The binder covers a mostly helical surface of a sigma-70 family RNA polymerase sigma factor from Novosphingobium sp. AP12. The surface is rich in arginine, with hydrophobic side chains and a few acidic ones in between. Nothing here has been measured: every structure and outcome comes from computational prediction.

The target sequence, possibly one domain of the protein, is: MALSDRESERLARIETALLKLSDLDWQIFLALHFDDMSVREIARHACLSQRRVKRRLCRVIRIVARELEDGP

The starting binder, an antibody Fv, is: VH: QVQLVQSGAEVKKPGASVKLSCKASGFTGDYDFISWVRQAPGQGLEWMGEINVRLEFANYAQKFQGRVTITADTSTSTAYMELSSLRSEDTAVYYCARPPINIDLFGYYTTSLLLDSWGQGTLVTVSS VL: DIQMTQSPSSLSASVGDKVTITCHASQGINRYLAWYQQKPGKAPKPLIYAASRLQSGVPSRFSGGGSGADYTLTISSLQPEDFATYYCQQLESPPFTFGQGTKVEIK

The two are predicted to dock like this:
């Protein structure tokens, strides 16, 4: 399925935001959003508590949201 | 625009707890944050905390850590804030607020660079 | 925690005046700053996000600027409906603290 110009730009901005993150934060974000892993599964694989995984995800989500808004 | 409708005014005695509700027209995305902000009479705005609805993860201002609990119920599109061990200085209008956010990575969403939607406020009076 | 200090705490001005309100953060906030207008008995109304971007429906006489730790809100020509209290809020990192407010009163 071909992406629209808006969808392609949006994906590129998400990729730009992800490149600004640590490898762990990037892997956690991808695991949740693209691999359909639960927070519990991610925590086991990363050897982190579920609370620490959730905290990292909230930060990552905010960084991605800022990039999509053409923020400073 | 999402509408946020808050529960009614409360009168409490010192030492009691209060649980306020904030009903949204719907939680729509991975980035749904609900914030709670209070304002004492004649005073400024004070950020209390937030919750990411999907992750059920709350952050609190240090001042309120241990006394505040913020929760959300996606089935009813309602966020809650409970404040315990009330004191007279907790007398304030309590607001819920949220950014405009859409659901997923490939859908349309707008950032949470400000609190765009505010509830009408709930007055909590703490008096002996 | 990032502390936000607004200046002045209050001011008196006439219709048509240029008004400038400043907001100082205790550390850099990378332009993740919002401005709100609040009238008595009402919830705050968003004006400016990302330091300088006007919220939809906000009159162009409102503008925001600044970078690092120092930010401004400017009303180029004050109108009767602009007499209100103004707050900045940093959105760089939680807790997302507000400034103490600036009350703009009719002279």
């Amino acid at each position: 399925m071909a992406l629209s110009d808006r969808e392609s730009e949006r994906l590129a901005r998400i990729e730009t935001a992800l490149l600004k993150l640590s490898d762990l934060d990037w892997q956690i974000f991808l695991a949740l959003h693209f691999d359909d892993m639960s927070v519990r599964e991610i925590a086991r694989h990363a050897c982190l508590s579920q609370r620490r995984v959730k905290r990292r995800l909230c930060r990552v989500i905010r960084i991605v949201a800022r990039e999509l808004e053409d923020g400073p | 625009q999402v509408q946020l409708v808050q529960s009614g005014a409360e009168v409490k005695k010192p030492g009691a707890s209060v649980k306020l509700s904030c009903k949204a027209s719907g939680f729509t995305g991975d980035y749904d944050f609900i914030s709670w902000v209070r304002q004492a009479p004649g005073q400024g705005l004070e950020w209390m905390g937030e919750i990411n609805v999907r992750l059920e993860f709350a952050n609190y201002a240090q001042k309120f850590q241990g006394r505040v609990t913020i929760t959300a119920d996606t089935s009813t599109s309602t966020a809650y804030m409970e404040l315990s061990s009330l004191r007279s200085e907790d007398t304030a209008v309590y607001y819920c607020a949220r950014p405009p956010i859409n659901i997923d990575l490939f859908g349309y969403y707008t950032t949470s660079l400000l609190l765009d939607s505010w509830g009408q406020g709930t007055l909590v009076t703490v008096s002996s | 925690d990032i502390q936000m200090t607004q200046s002045p705490s209050s001011l008196s001005a006439s219709v048509g005046d240029k008004v400038t309100i400043t907001c100082h953060a205790s550390q850099g906030i990378n332009r993740y700053l919002a401005w709100y207008q609040q009238k008595p008995g009402k919830a705050p109304k968003p004006l400016i996000y990302a330091a300088s971007r006007l919220q939809s429906g906000v009159p162009s006489r409102f503008s925001g600027g600044g970078s690092g730790a120092d930010y401004t809100l400017t009303i180029s020509s004050l109108q009767p409906e602009d007499f209100a209290t103004y707050y900045c809020q940093q959105l760089e990192s939680p807790p997302f603290t507000f400034g103490q407010g600036t009350k703009v009163e009719i002279k």

Binder residues carry the label HC (heavy chain) or LC (light chain), and unlabelled residues belong to the target. Numbering runs sequentially along each chain. Each trial alters the best design so far, called the baseline.

## Trial 1: HC Leu55Gly

If HC Leu55Gly is engineered into this binder, the target is predicted to find it a much looser partner. In CDR-H2, HC Leu55 rests against Leu57 and makes a backbone hydrogen bond to Lys54. With glycine, no reliable binding arrangement emerges. Glycine could still form that bond, so the likelier problems are the missing hydrophobic side chain and a floppier loop.

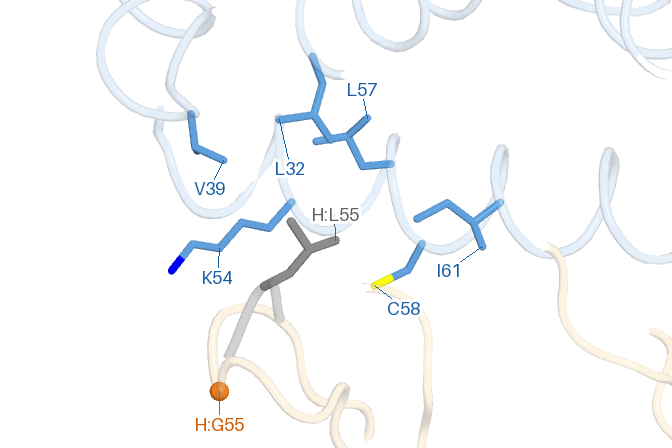
HC Leu55Gly is overlaid on the baseline pose near Lys54, Leu57 and Cys58, with the old side chain gray, the new one orange and target residues blue. The close-ups each come from a single predicted structure, whose polar contacts are dashed; only those that persist from model to model count as bonds in the text.

## Trial 2: HC Phe57Pro and LC Tyr32Arg

Predicted binding by the variant with HC Phe57Pro and LC Tyr32Arg trails the baseline by far. HC Phe57 lies across Arg51, Lys54, Arg55 and Cys58, while LC Tyr32, in CDR-L1, meets Arg66 and Pro72. The variant cannot be placed with confidence. Proline removes a broad ring and constrains the backbone, and the new arginine may repel Arg66. Either could be responsible.

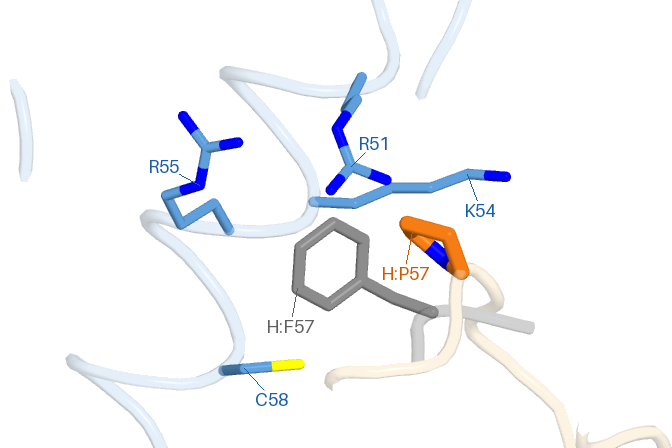
HC Phe57Pro is overlaid on the baseline pose beside Arg51, Lys54, Arg55 and Cys58.

## Trial 3: HC Glu50Ile and HC Gly107Ile

The variant with HC Glu50Ile and HC Gly107Ile is expected to bind much more weakly than the baseline. HC Glu50 forms a salt bridge with Arg62, and HC Gly107, in CDR-H3, makes a backbone hydrogen bond to Arg10. Again no dependable pose appears. One isoleucine removes a charge partner and the other may crowd the loop, but their effects cannot be separated.

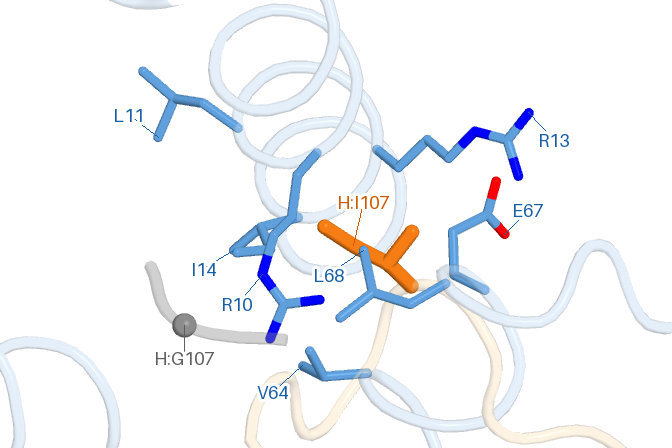
HC Gly107Ile is overlaid on the baseline pose near Arg10, Ile14, Val64 and Leu68.

## Trial 4: LC Tyr32His

The LC Tyr32His variant shows improved predicted binding. Histidine keeps the contact with Arg66 and gives up Pro72. Elsewhere, HC Phe33 reaches Ile61 and HC Ser112 reaches Glu69. The smaller ring may let the binder settle more closely against this helix. The change is carried forward into the baseline.

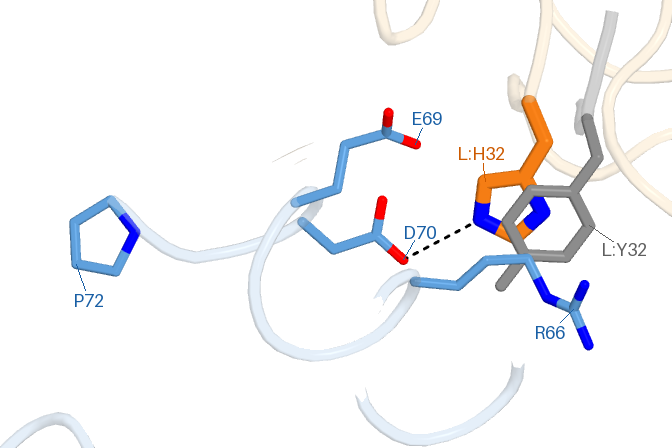
LC Tyr32His is shown with Arg66, Glu69, Asp70 and Pro72.

## Trial 5: HC Leu113Lys

Taken alone, HC Leu113Lys is predicted to make the binder hold the target less tightly. This CDR-H3 leucine nestles against Arg62, Ala65 and Arg66, and makes a backbone hydrogen bond to Glu69. The lysine variant has no trustworthy pose. Arginine's hydrocarbon stem can accommodate a leucine, whereas a further positive charge between two arginines is probably unwelcome.

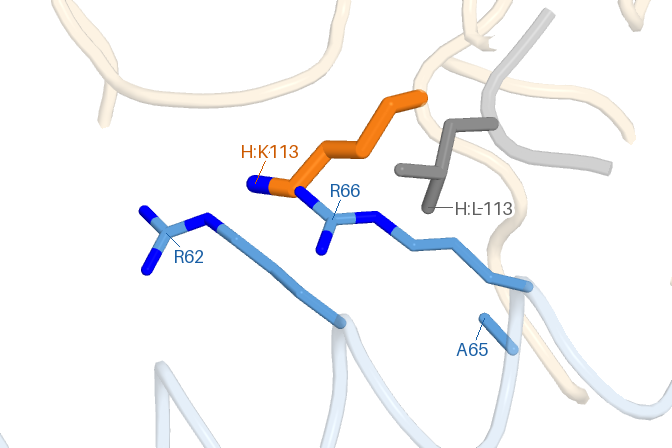
HC Leu113Lys is shown with Arg62, Ala65 and Arg66.

## Trial 6: HC Ser112Ala

Checked computationally, HC Ser112Ala looks like a downgrade. The serine touches Glu69, while alanine only grazes Arg62, and LC Arg53 loses a hydrogen bond to the Gly71 backbone. New contacts from HC Asp104 to Leu68 and HC Phe106 to Ile14 apparently do not compensate. The hydroxyl may help position the loop.

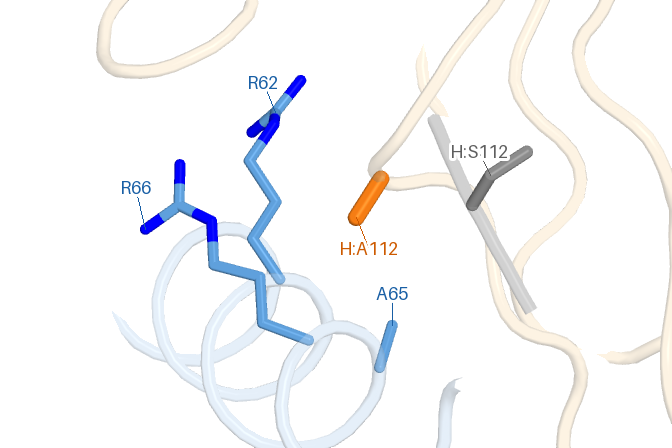
HC Ser112Ala is shown near Arg62, Ala65 and Arg66, with the baseline overlaid on the new pose.

## Trial 7: HC Asn52Leu and LC Glu92Tyr

With HC Asn52Leu and LC Glu92Tyr built in, the target is predicted to find the binder a much tighter partner. In CDR-H2, leucine keeps asparagine's contact with Cys58 and offers that nonpolar residue a better chemical match. In CDR-L3, tyrosine retains the backbone hydrogen bond to Arg66 and also lies against that residue, as aromatic rings often do with arginine.

HC Leu55 gains contact with Lys54, HC Ile103 meets His33, and HC Asp104 forms a backbone hydrogen bond to Arg10, although HC Ser112 leaves Glu69. Neither change can take sole credit, and both join the baseline.

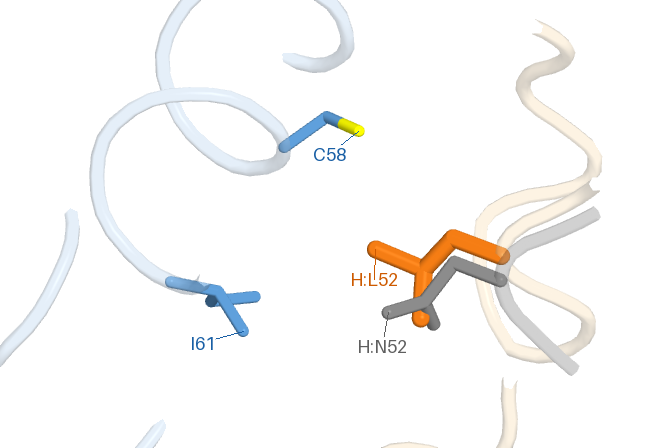
HC Asn52Leu is shown with Cys58 and Ile61.

## Trial 8: LC His32Tyr and LC Arg53Lys

Modelled binding with LC His32Tyr and LC Arg53Lys falls far behind the baseline. The restored tyrosine keeps Arg66 and regains Pro72, but loses the hydrogen bond that histidine now makes to Glu69. In CDR-L2, LC Arg53 only skims Asp70 and Gly71, while lysine forms a salt bridge and a hydrogen bond with Asp70.

The pose shifts, however. CDR-H3 picks up contacts, but HC Tyr31 leaves Leu32, HC Phe33 leaves Ile61, and HC Arg54 loses its salt bridge to Asp36. A local gain can evidently accompany losses across the interface. The result agrees with trial 4's preference for histidine, though the lysine may contribute.

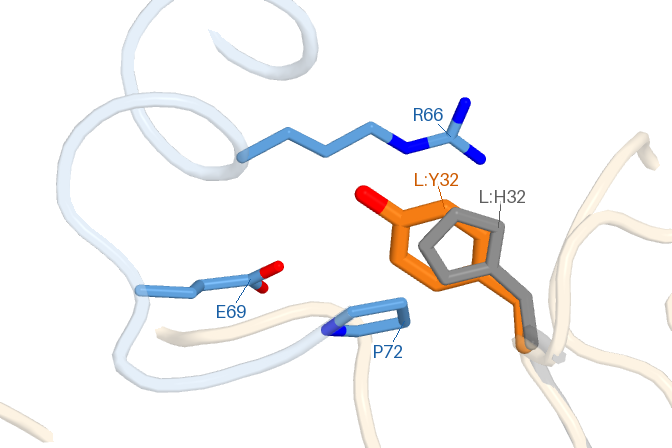
LC His32Tyr is shown near Arg66, Glu69 and Pro72, with the baseline overlaid on the new pose.

## Trial 9: HC Tyr109Phe and HC Leu113Trp

The variant with HC Tyr109Phe and HC Leu113Trp is expected to bind more weakly than the baseline. HC position 109 stays marginal, with tyrosine brushing Arg10 and phenylalanine brushing Arg6 and Arg10. Tryptophan keeps Ala65 and reaches Arg62, but gives up leucine's contacts with Arg66 and Glu69, including the backbone hydrogen bond. HC Ile103 also loses a contact with His33. The bulky ring is the likelier cause, though it is not tested alone.

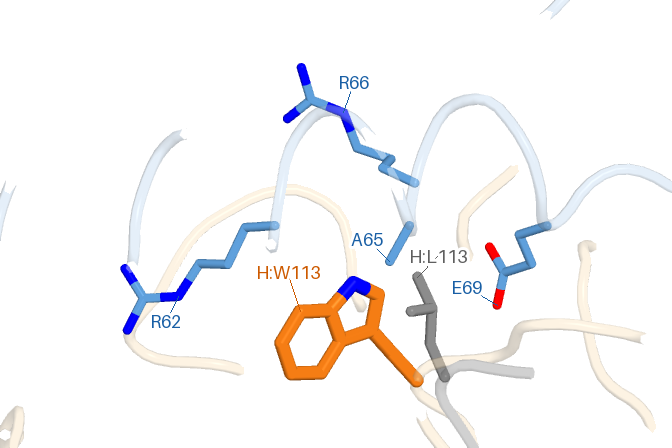
HC Leu113Trp is shown with Arg62, Ala65, Arg66 and Glu69.

## Trial 10: HC Leu52Glu

The HC Leu52Glu variant shows reduced predicted binding. Leucine sits against Cys58, which glutamate hardly reaches. HC Arg54 loses both Leu32 and its salt bridge to Asp36, and LC Tyr92 loses its packing against Arg66, while HC Ile101 gains Ile61. Despite the target's many arginines, this spot seems to prefer a hydrophobic side chain, consistent with trial 7.

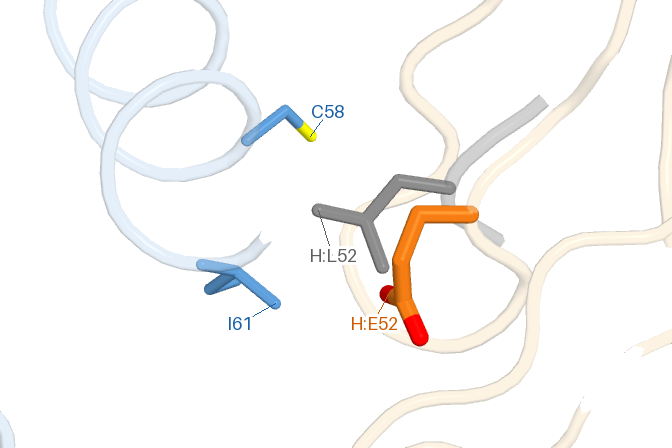
HC Leu52Glu is shown with Cys58 and Ile61.

## Trial 11: HC Tyr31Leu

On its own, HC Tyr31Leu is predicted to loosen binding greatly. This CDR-H1 tyrosine touches Leu32, His33 and Ile61 and hydrogen-bonds to His33, whereas leucine makes no lasting contact. The pose moves, HC Ile103 loses packing against His33 and Val64, and HC Asp104 loses its bond to Arg10. HC Phe106 and HC Ser112 find new partners, but the site appears to need tyrosine's reach and polar tip.

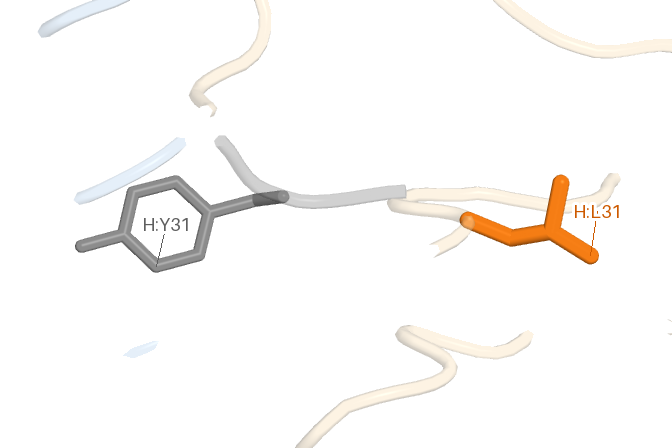
HC Tyr31Leu is shown with the baseline overlaid on the new pose, with no target residue close enough to draw.

## Trial 12: HC Thr110Ile and LC Phe96Tyr

In the computed comparison, HC Thr110Ile with LC Phe96Tyr looks like a major downgrade. Isoleucine reaches Leu68, where threonine has no stable contact, and tyrosine adds a hydrogen bond to phenylalanine's contact with Arg62. Yet HC Tyr31 loses Leu32, HC Arg54 loses Asp36, and HC Ile103 loses packing against His33. The local contacts do not explain the result, so those distant losses may matter more.

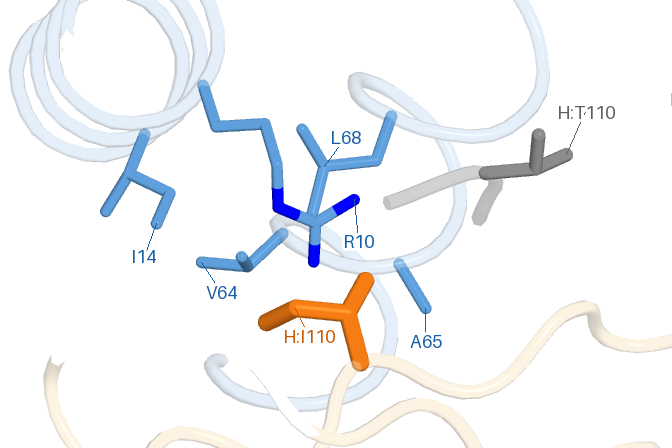
HC Thr110Ile is shown near Val64, Ala65 and Leu68, with the baseline overlaid on the new pose.

## Trial 13: HC Leu113Ile

If HC Leu113Ile is introduced, the target is expected to find the binder a looser partner. Isoleucine preserves the contacts with Ala65, Arg66 and Glu69, including the backbone hydrogen bond. What disappears is the HC Arg54 salt bridge to Asp36 and the LC His32 hydrogen bond to Glu69. Branching closer to the backbone may nudge the binder, so shape seems to count alongside hydrophobicity.

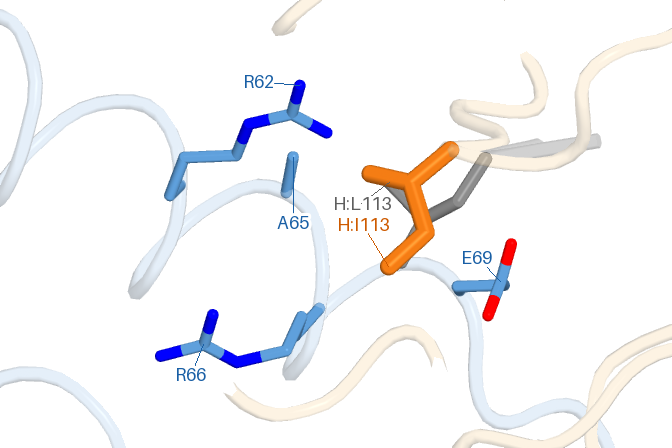
HC Leu113Ile is shown with Arg62, Ala65, Arg66 and Glu69.

## Trial 14: HC Leu105Tyr and HC Leu113His

Predicted binding with HC Leu105Tyr and HC Leu113His lags far behind the baseline. HC Leu105 lies against the hydrophobic pair Ile14 and Phe34, but tyrosine meets Glu7 instead. Histidine touches and hydrogen-bonds to Arg62 while abandoning Ala65, Arg66 and Glu69. The same distant contacts with Leu32, His33 and Asp36 are lost as in trial 12. Both leucines give way to more polar rings, and either replacement could drive the decline.

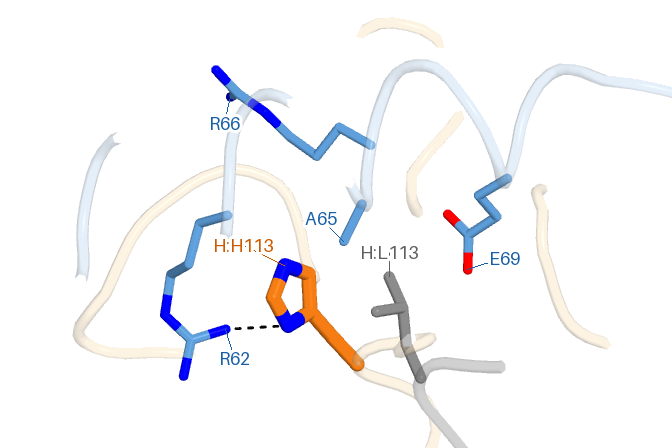
HC Leu113His is shown with Arg62, Ala65, Arg66 and Glu69.

## Trial 15: HC Gly107Trp

The HC Gly107Trp variant is expected to bind far more weakly than the baseline. The glycine now makes its backbone hydrogen bond to Arg6, and with tryptophan no credible pose is found. Together with trial 3, this suggests that the loop has little room for bulk here, or needs a backbone shape that glycine adopts easily.

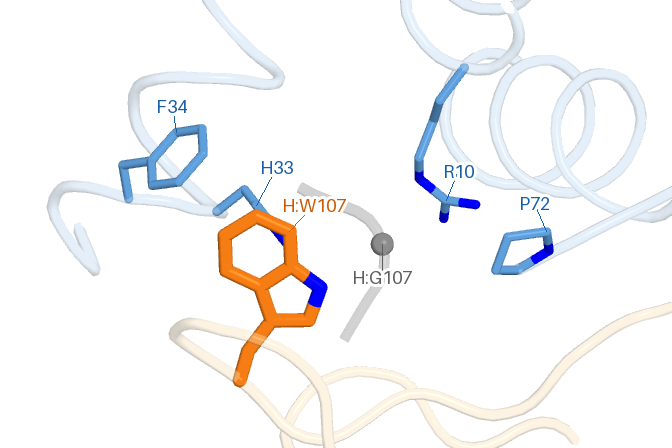
HC Gly107Trp is overlaid on the baseline pose near Arg10, His33, Phe34 and Pro72.

## The resulting design

The best design is the one from trial 7, carrying LC Tyr32His, HC Asn52Leu and LC Glu92Tyr. It is predicted to bind far better than the starting design, with moderate confidence in its interface.

Its sequence is: VH: QVQLVQSGAEVKKPGASVKLSCKASGFTGDYDFISWVRQAPGQGLEWMGEILVRLEFANYAQKFQGRVTITADTSTSTAYMELSSLRSEDTAVYYCARPPINIDLFGYYTTSLLLDSWGQGTLVTVSS VL: DIQMTQSPSSLSASVGDKVTITCHASQGINRHLAWYQQKPGKAPKPLIYAASRLQSGVPSRFSGGGSGADYTLTISSLQPEDFATYYCQQLYSPPFTFGQGTKVEIK

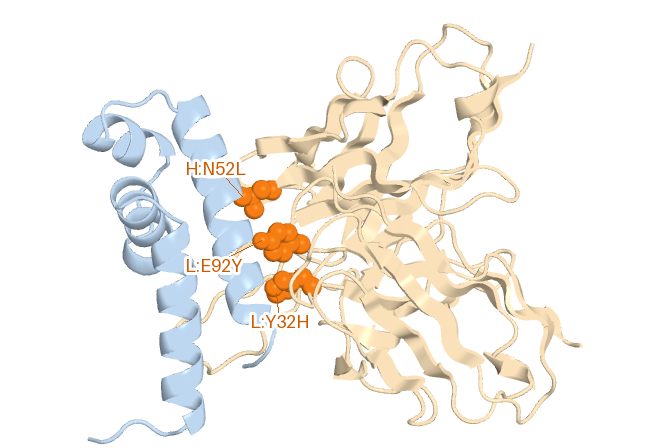
The final complex is shown with the target pale blue, the binder pale orange and the side chains that differ from the start as orange spheres.

## What the target wants

The predictions favor hydrophobic cover around Leu57 and Cys58, supplied by HC Leu52, HC Leu55 and HC Phe57, and a tyrosine at HC 31 spanning Leu32, His33 and Ile61. Along Ala65, Arg66 and Glu69, they favor leucine specifically at HC 113, histidine at LC 32 and serine over alanine at HC 112. Glycine is preferred at HC 107. Support for HC Phe57, for HC Glu50 against Arg62, for LC Tyr92 against Arg66 and for HC Leu105 against Ile14 and Phe34 comes only from paired changes.

The predictions argue against charge at HC 52 or HC 113, bulk at HC 107, and stripping the side chain from HC 55. They also caution against trading away the heavy chain's hold on Leu32, His33 and Asp36 for new contacts elsewhere, since many of the weaker variants lose part of it.